The binder covers a two-part surface on an Arm DNA-binding domain-containing protein from Pseudomonas: a set of strands bearing charged and polar side chains, and a largely nonpolar helix with a proline just before it. The binder is a 68-residue helical miniprotein whose first helix faces the strands and whose second lies against the target's helix. All structures and binding effects here are model predictions, and experiments might show something different.

Target sequence: MIDKMPTGVEMNGKQLRIWFIFNGQRCREPLEGISKVNKAAIAYADNKRRTILTEIKEGRFDYAAHFPKSPRAACSQALAALR

Starting binder sequence: NLTELEDARLEKELLLKAARRAKKNGNRKLMDVILNFAKALAKYYAKQDPGTAEIYRETAREIKKIRQ

Backbone model:
Amino acid sequence: MIDKMPTGVEMNGKQLRIWFIFNGQRCREPLEGISKVNKAAIAYADNKRRTILTEIKEGRFDYAAHFPKSPRAACSQALAALR
Amino acid sequence: NLTELEDARLEKELLLKAARRAKKNGNRKLMDVILNFAKALAKYYAKQDPGTAEIYRETAREIKKIRQ
């Protein structure tokens, strides 16, 4: 095992963020409340991403509930409704 | 950041398609949501990834033309 970072968990500079595919787009969201990026923070990010993937698969993912401050929250819901 | 730029280019196409449909359907609320989204992403990337920010600024400019 030479890869320490779980799939979809990444660094953007010093900030921990996740990516996932939703409505055909790769969404990248920073994680709030992370003061130090350590093993616990990475495990938290991995678990959050897995929860999101499950909710997407089950058709119940609420973007704004997970990322209320994201610019994608309002638009993603509107675009999904249009499709 | 190259991946983010590529993703932004794909998203530009989707946003313009959605804006054209919103125009056709007379959905002014959706048009404004799409425009504000493009503006918000341009601001988000402005300092950290100017190339990606420009894609969203272009998108906002095109949406304004569609909205006219």

Replacements always refer to the binder. Each design is made from, and compared with, the working design, meaning the best one so far.

## Design 1: Glu4, Glu11 and helix 2

The binder's Glu4 forms a salt bridge with target Arg17 and rests on Arg28, while its Glu11 lies against target Gln25 and pairs with Arg72. Binder Arg28 and Met31 make no lasting contact. What happens with E4D, E11N, R28K and M31L?

The design is expected to be a much weaker binder, and no reliable complex emerges. Losing the charge opposite target Arg72 is one possible cause. The starting sequence remains the working design.

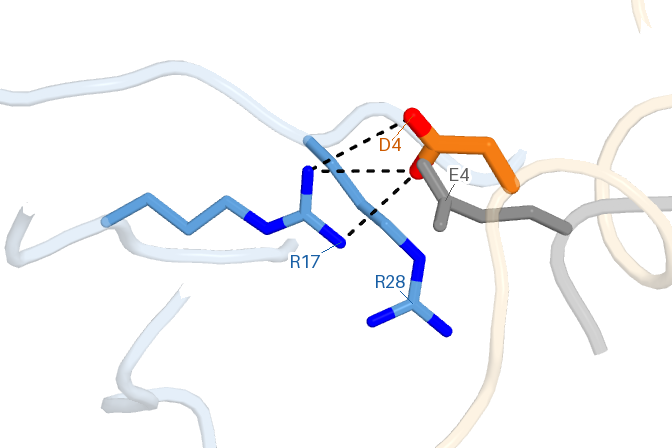
E4D beside target Arg17 and Arg28, with the old side chain gray, the new one orange and target residues blue. These views use one predicted model apiece and draw its polar contacts as dashes; the discussion ignores those that don't recur across predictions.

## Design 2: Glu4, Leu14, Asn27 and Leu30

Binder Leu14 touches target Gln25, Leu30 touches target Leu82, and Asn27 sits in a loop without a steady partner. How does E4D fare alongside L14G, N27D and L30Y?

This combination is predicted to bind more tightly and becomes the working design. Asp4 keeps the salt bridge to target Arg17, Tyr30 meets target Ala81, and binder Asn1 gains a hydrogen bond to target Asn12. Gly14 and Asp27 have no steady contacts. The ring may cover the target's helix better, but no single replacement can be credited.

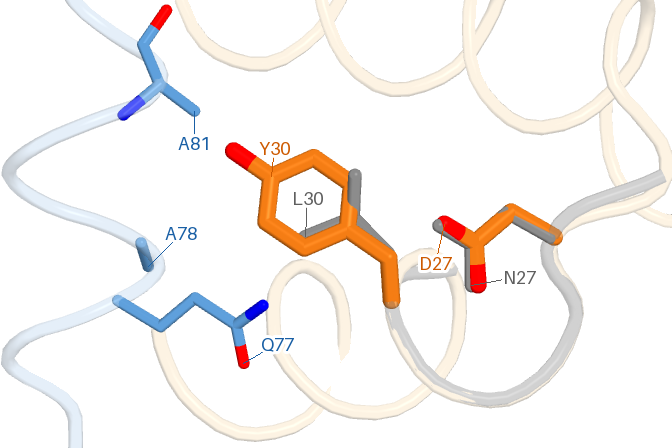
L30Y and N27D near target Gln77, Ala78 and Ala81, with the old binder laid onto the new pose.

## Design 3: Phe37

On helix 2, binder Phe37 now presses against target Arg72, Cys75 and Leu79. What does the smaller, nonaromatic leucine of F37L do here?

It is predicted to improve binding and joins the working design. Leu37 still meets target Arg72 and Cys75, though not Leu79. Contacts alone do not explain the gain; perhaps a flexible leucine fits between the helices more comfortably than a broad ring.

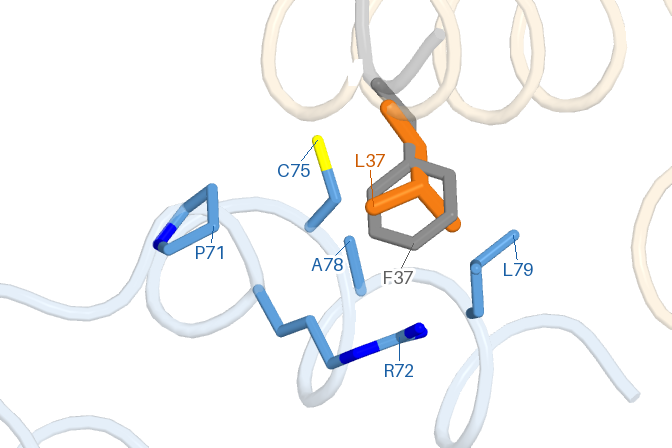
F37L among target Pro71, Arg72, Cys75, Ala78 and Leu79.

## Design 4: Thr3, Asp7 and two tyrosines

Binder Thr3 leans on target Arg28, and Asp7 forms a salt bridge with it. Binder Tyr30 now covers target Leu79 and Leu82, and Tyr44 touches target Pro71. What follows from T3N, D7N, Y30L and Y44V?

The calculation strongly disfavors the set and finds no dependable pose. Neutralizing Asp7 or shrinking the tyrosines could each contribute.

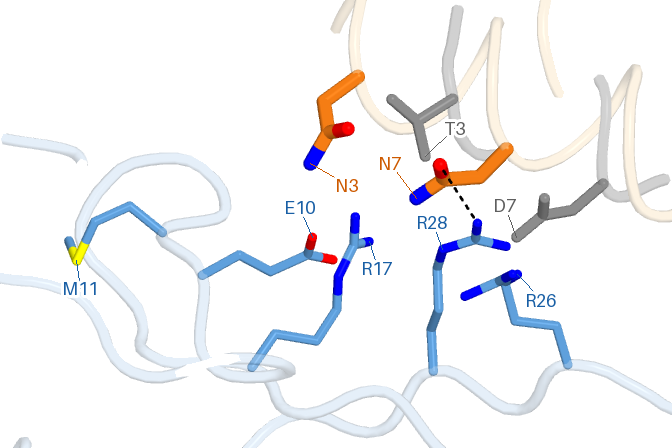
D7N and T3N near target Glu10, Arg17, Arg26 and Arg28.

## Design 5: Along helix 2

Binder Tyr30 contacts target Leu79 and Leu82, Val33 contacts Ala78 and Leu79, and Leu37 contacts Arg72 and Cys75. Binder Thr52, on helix 3, has no regular partner. How do Y30T, V33A, L37F and T52V compare?

They are predicted to diminish binding greatly. The binder shifts: Thr30 hydrogen-bonds to target Gln77, Ala33 rests on that glutamine, and Phe37 spreads from target Pro71 to Leu79. Binder Asp7 gains a salt bridge to target Arg26, but Asn1 loses its hydrogen bond and Asp4 approaches the like-charged target Glu10. Broader contact at one position apparently cannot offset a poorer overall fit.

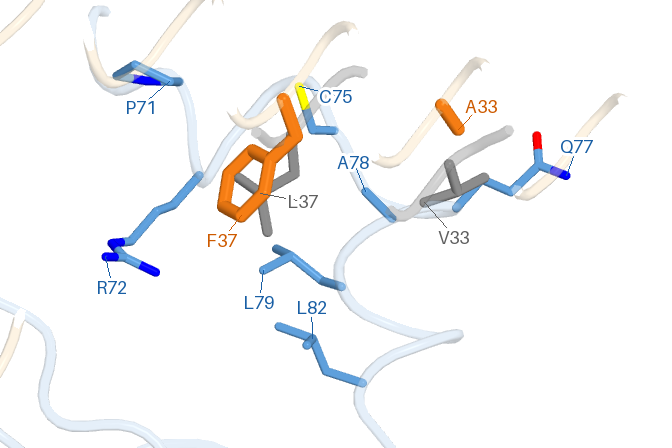
L37F and V33A along target Pro71, Arg72, Cys75, Gln77, Ala78 and Leu79.

## Design 6: Asp7 and Tyr30

Binder Asp7 pairs with target Arg28, and Tyr30 sits on target Leu79 and Leu82. What comes of enlarging both through D7E and Y30W?

The design is predicted to bind far more weakly, with no trustworthy placement. Charge and aromatic character both survive, which suggests that size or shape matters at one or both sites.

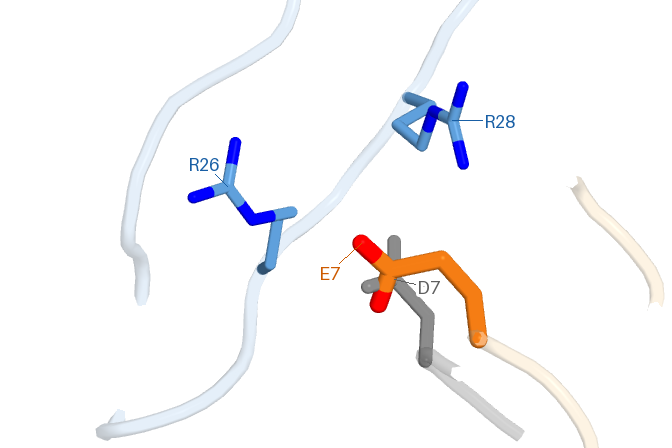
D7E beside target Arg26 and Arg28.

## Design 7: Asp7 and three nonpolar residues

Binder Val33 lies on target Ala78 and Leu79, Ile34 grazes Leu79, and Leu41 meets Pro71 and Arg72. What if V33L, I34V and L41Y accompany D7E, at the partner of target Arg28?

A much weaker binder is expected, and its position is uncertain. Larger side chains at 33 and 41 may crowd the target's helix, although the longer acid could also be responsible.

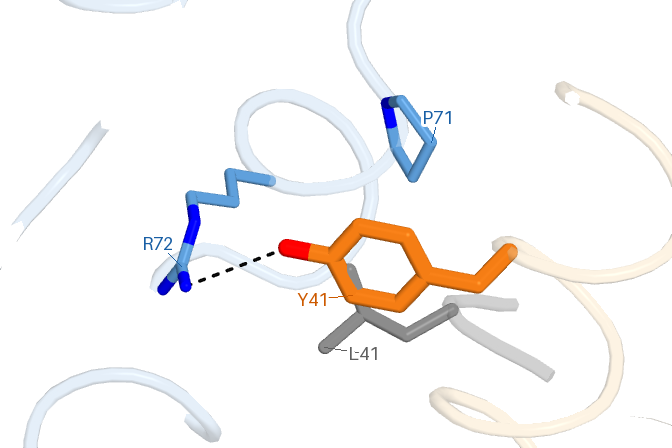
L41Y next to target Pro71 and Arg72.

## Design 8: Leu37

Binder Leu37 nestles against target Arg72 and Cys75. What is the effect of going smaller again, with L37V alone?

This replacement is predicted to impair binding severely, leaving no convincing pose. Valine may be too short to reach the target, and its branching near the backbone suits helices less well. Since leucine also outperforms phenylalanine, the site seems to prefer an intermediate size.

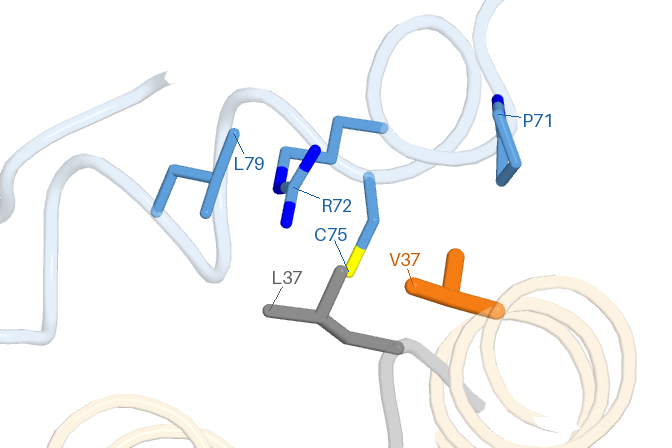
L37V facing target Pro71, Arg72, Cys75 and Leu79.

## Design 9: Ile34 and Tyr44

Binder Ile34 only brushes target Leu79, while Tyr44 rests on target Pro71. Where do I34Y and Y44M lead?

The pair is heavily disfavored by the calculation. Tyr34 reaches target Ala78 and Leu82, and Met44 keeps Pro71, but the binder moves. Although its Asp7 gains target Arg26 and its Ala18 gains Leu82, Tyr30 and Val33 leave target Leu79, and Asn1 loses its hydrogen bond. The new ring may displace its neighbors.

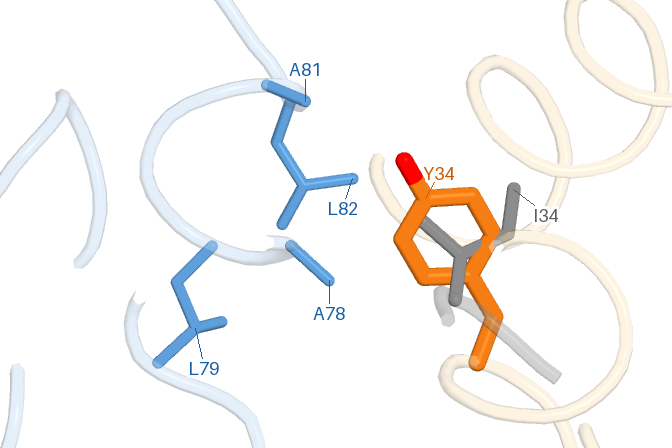
I34Y beside target Ala78, Leu79, Ala81 and Leu82.

## Design 10: Asp4, Glu11, Tyr30 and Leu37

Binder Asp4 and Glu11 pair with target Arg17 and Arg72, while Tyr30 and Leu37 lie along the target's helix. What results from D4T, E11Q, Y30I and L37V?

The design is expected to be a far weaker binder, without a settled pose. L37V already causes a large predicted loss alone, so little can be learned about the other replacements.

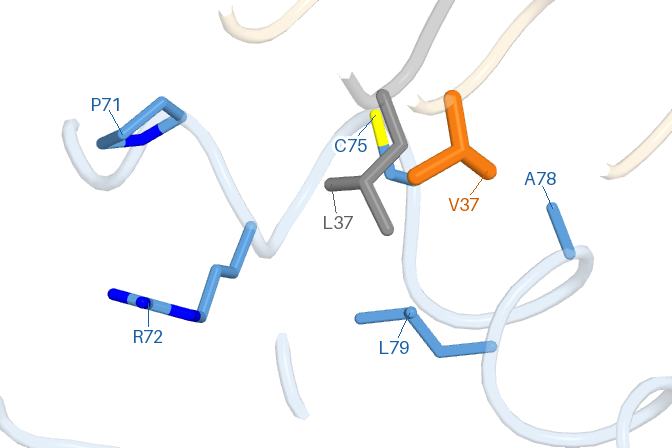
L37V near target Pro71, Arg72, Cys75, Ala78 and Leu79.

## Design 11: Asp7, Glu11, Asn36 and Tyr44

Binder Asp7 and Glu11 pair with target Arg28 and Arg72, Asn36 skims target Cys75, and Tyr44 touches Pro71. How does the calculation treat D7N, E11L, N36G and Y44F?

Together they are predicted to diminish binding sharply, and no clear complex forms. The arginines lose their acidic partners, and glycine may loosen helix 2; either could explain it.

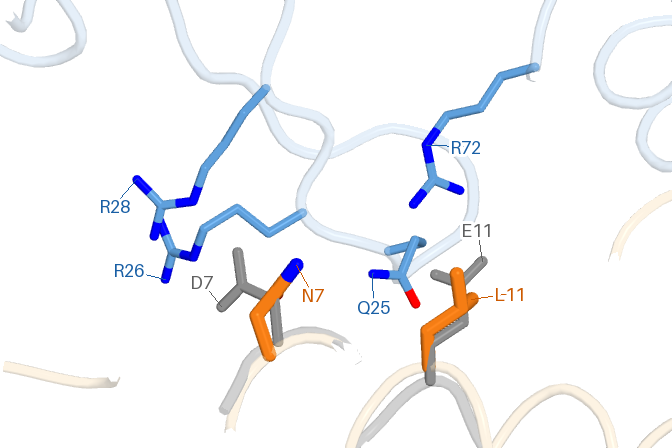
E11L and D7N near target Gln25, Arg26, Arg28 and Arg72, with the variant laid onto the earlier pose.

## Design 12: Acids and amides

D4N and E11Q turn the binder's partners for target Arg17 and Arg72 into amides of similar shape. How does binding respond?

The design is predicted to bind much more weakly and cannot be placed reliably. Amides can hydrogen-bond but cannot form salt bridges, so charge probably matters at one or both positions.

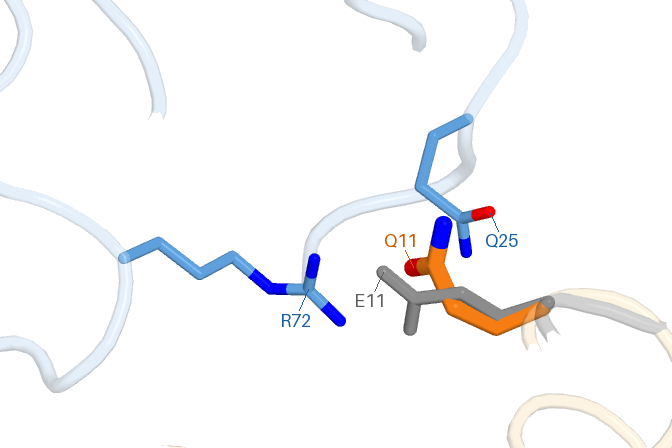
E11Q beside target Gln25 and Arg72, with the variant laid onto the earlier pose.

## Design 13: Asn1, Thr3, Glu11 and Asn36

Binder Asn1 hydrogen-bonds to target Asn12, Thr3 touches Arg28, Glu11 meets Gln25 and Arg72, and Asn36 lightly contacts Cys75. What do N1E, T3Q, E11Y and N36Y bring?

The calculation disfavors them by a wide margin and yields no credible pose. Swapping Glu11's charge for a bulky ring is a plausible cause, though it is not isolated.

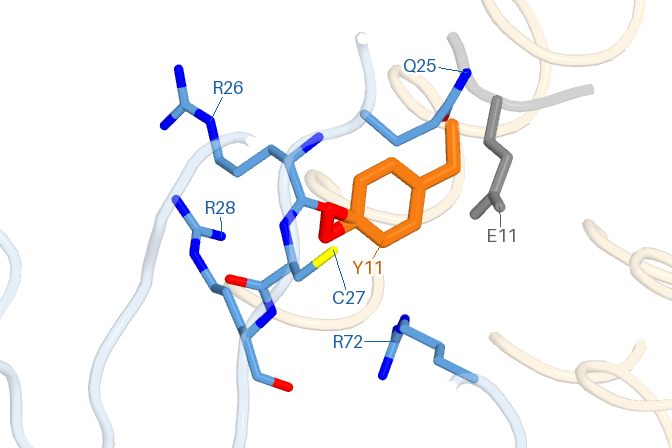
E11Y among target Gln25, Arg26, Cys27, Arg28 and Arg72.

## Design 14: Glu11

Binder Glu11 lies against target Gln25 and forms a salt bridge with Arg72. E11D keeps the charge on a side chain one carbon shorter. Does that difference matter?

It is predicted to impair binding greatly, with no dependable pose remaining. Charge alone is not enough: glutamate's length probably lets it touch the target's strand while reaching the arginine on the helix.

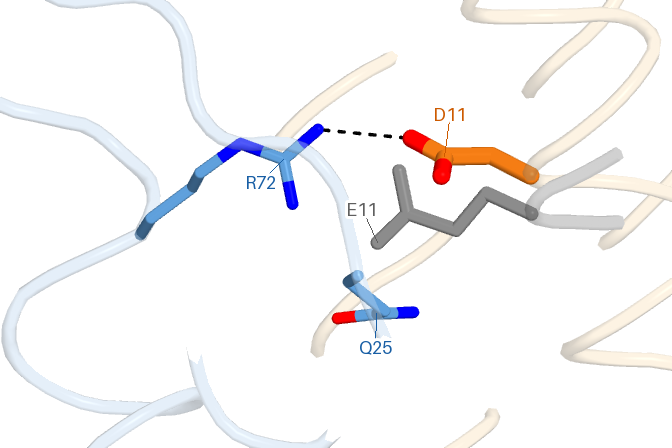
E11D near target Gln25 and Arg72.

## Design 15: Thr3 and Ala40

Binder Thr3 rests on target Arg28, and Ala40 hardly reaches target Pro71. What happens when T3K adds a positive charge and A40N a larger, polar side chain?

The pair is predicted to boost binding and enters the working design. Lys3 forms a salt bridge with target Glu10 and still touches Arg28, despite their like charges. Asn40 settles on target Pro71, binder Asp7 adds a salt bridge to target Arg26, and Val33 gains target Cys75. Both halves of the interface appear to benefit, so the credit cannot be divided.

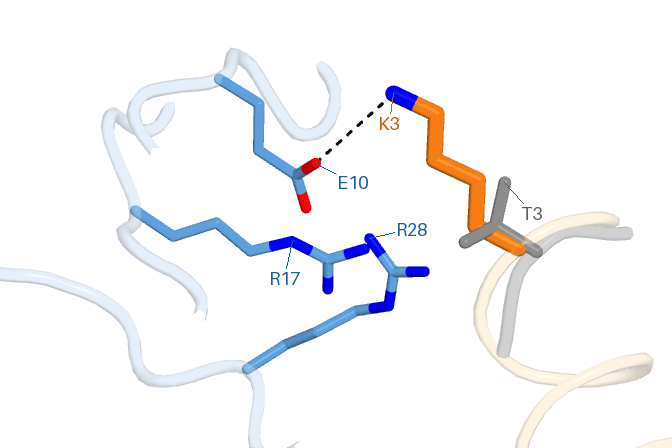
T3K among target Glu10, Arg17 and Arg28.

## Design 16: Asn1, Lys3, Asp7 and Leu41

Binder Asn1 bonds to target Asn12, Lys3 pairs with Glu10, Asp7 pairs with Arg26 and Arg28, and Leu41 touches Pro71 and Arg72. How do N1H, K3E, D7P and L41F fare?

A far weaker binder is expected, with no well-defined pose. Glu3 could repel target Glu10, while proline removes Asp7's charge and may distort helix 1.

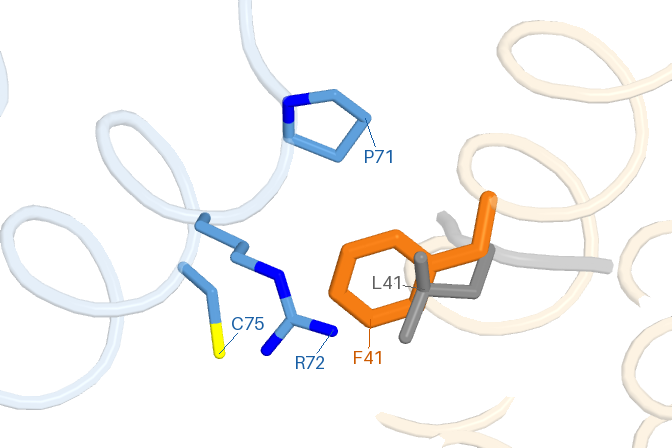
L41F beside target Pro71, Arg72 and Cys75.

## Design 17: Asp4 and Tyr56

Binder Asp4 pairs with target Arg17, and Tyr56 on helix 3 just grazes target Arg72. What is the result of trimming both with D4A and Y56F?

The design is predicted to bind much more weakly, and its pose is unresolved. The missing salt bridge is the likelier cause, though the tyrosine's hydroxyl may also matter.

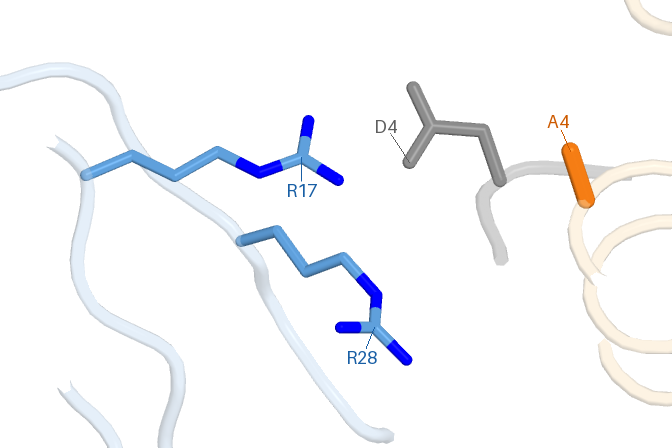
D4A near target Arg17 and Arg28, with the variant laid onto the earlier pose.

## Design 18: Lys3 and Tyr30

Binder Lys3 pairs with target Glu10 and touches Arg28, while Tyr30 now rests on target Leu79. What do the smaller side chains of K3S and Y30L do?

They are predicted to diminish binding. Ser3 has no salt bridge and scarcely reaches target Arg28, and Leu30 contacts target Leu82 instead of Leu79. Either change could account for the decline.

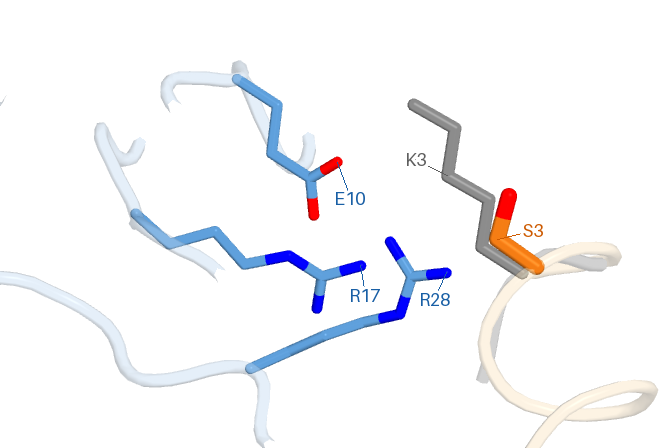
K3S near target Glu10, Arg17 and Arg28.

## Design 19: Tyr30 and Leu41

Binder Tyr30 touches target Leu79, and Leu41 touches target Pro71 and Arg72. How do the close substitutes in Y30F and L41I compare?

The calculation disfavors them, and the working design stays unchanged. Ile41 keeps the same partners, but Phe30 moves to target Ala78 and Leu82. Binder Val33 loses target Leu79 and Lys29 loses Leu82, suggesting a less snug fit along the helix.

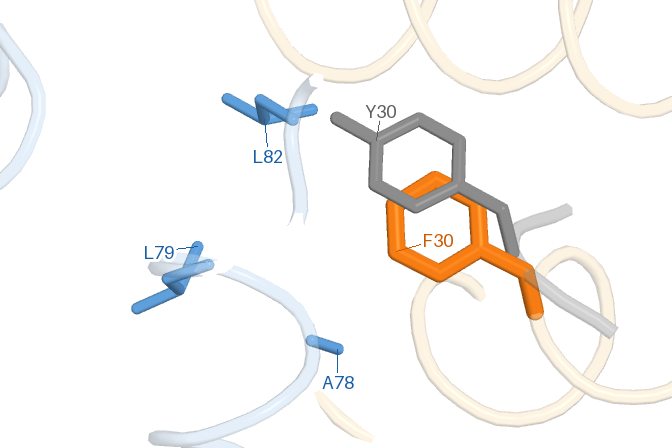
Y30F beside target Ala78, Leu79 and Leu82.

## What this target wants

Design 15 is the best overall, carrying T3K, E4D, L14G, N27D, L30Y, F37L and A40N. It has a confidently modelled interface and is predicted to bind far more tightly than the start.

Final binder sequence: NLKDLEDARLEKEGLLKAARRAKKNGDRKYMDVILNLAKNLAKYYAKQDPGTAEIYRETAREIKKIRQ

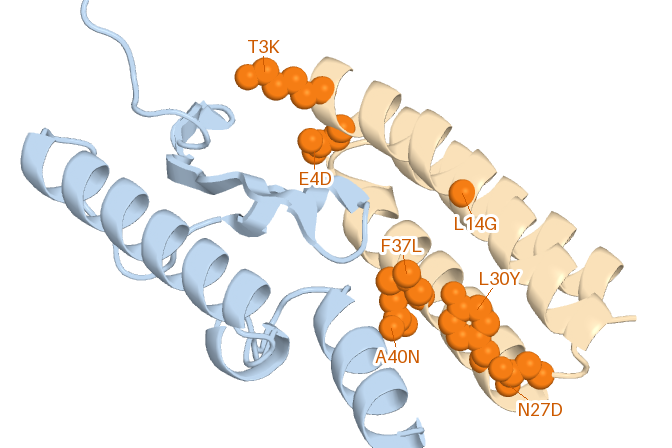
The final complex, with the target pale blue, the binder pale orange and side chains that differ from the start as orange spheres.

On the binder's first helix, the predictions favor complementary charges: Lys3 opposite target Glu10, an acid at 4 for Arg17, Asp7 for Arg26 and Arg28, and a full-length glutamate at 11 for Gln25 and Arg72. Binder Asn1 adds a hydrogen bond to target Asn12.

On the second helix, they favor closely fitted packing: Tyr30 and Val33 over target Leu79, Leu37 against Arg72 and Cys75, and Asn40, Leu41 and Tyr44 around Pro71. The preferences for Glu11 and Leu37 are the clearest, because they come from single replacements; the rest are inferred from combinations.

The predictions argue against neutralizing the binder's interface acids, shortening Glu11, using valine or phenylalanine at 37, and adding bulk that may unseat helix 2 from the target.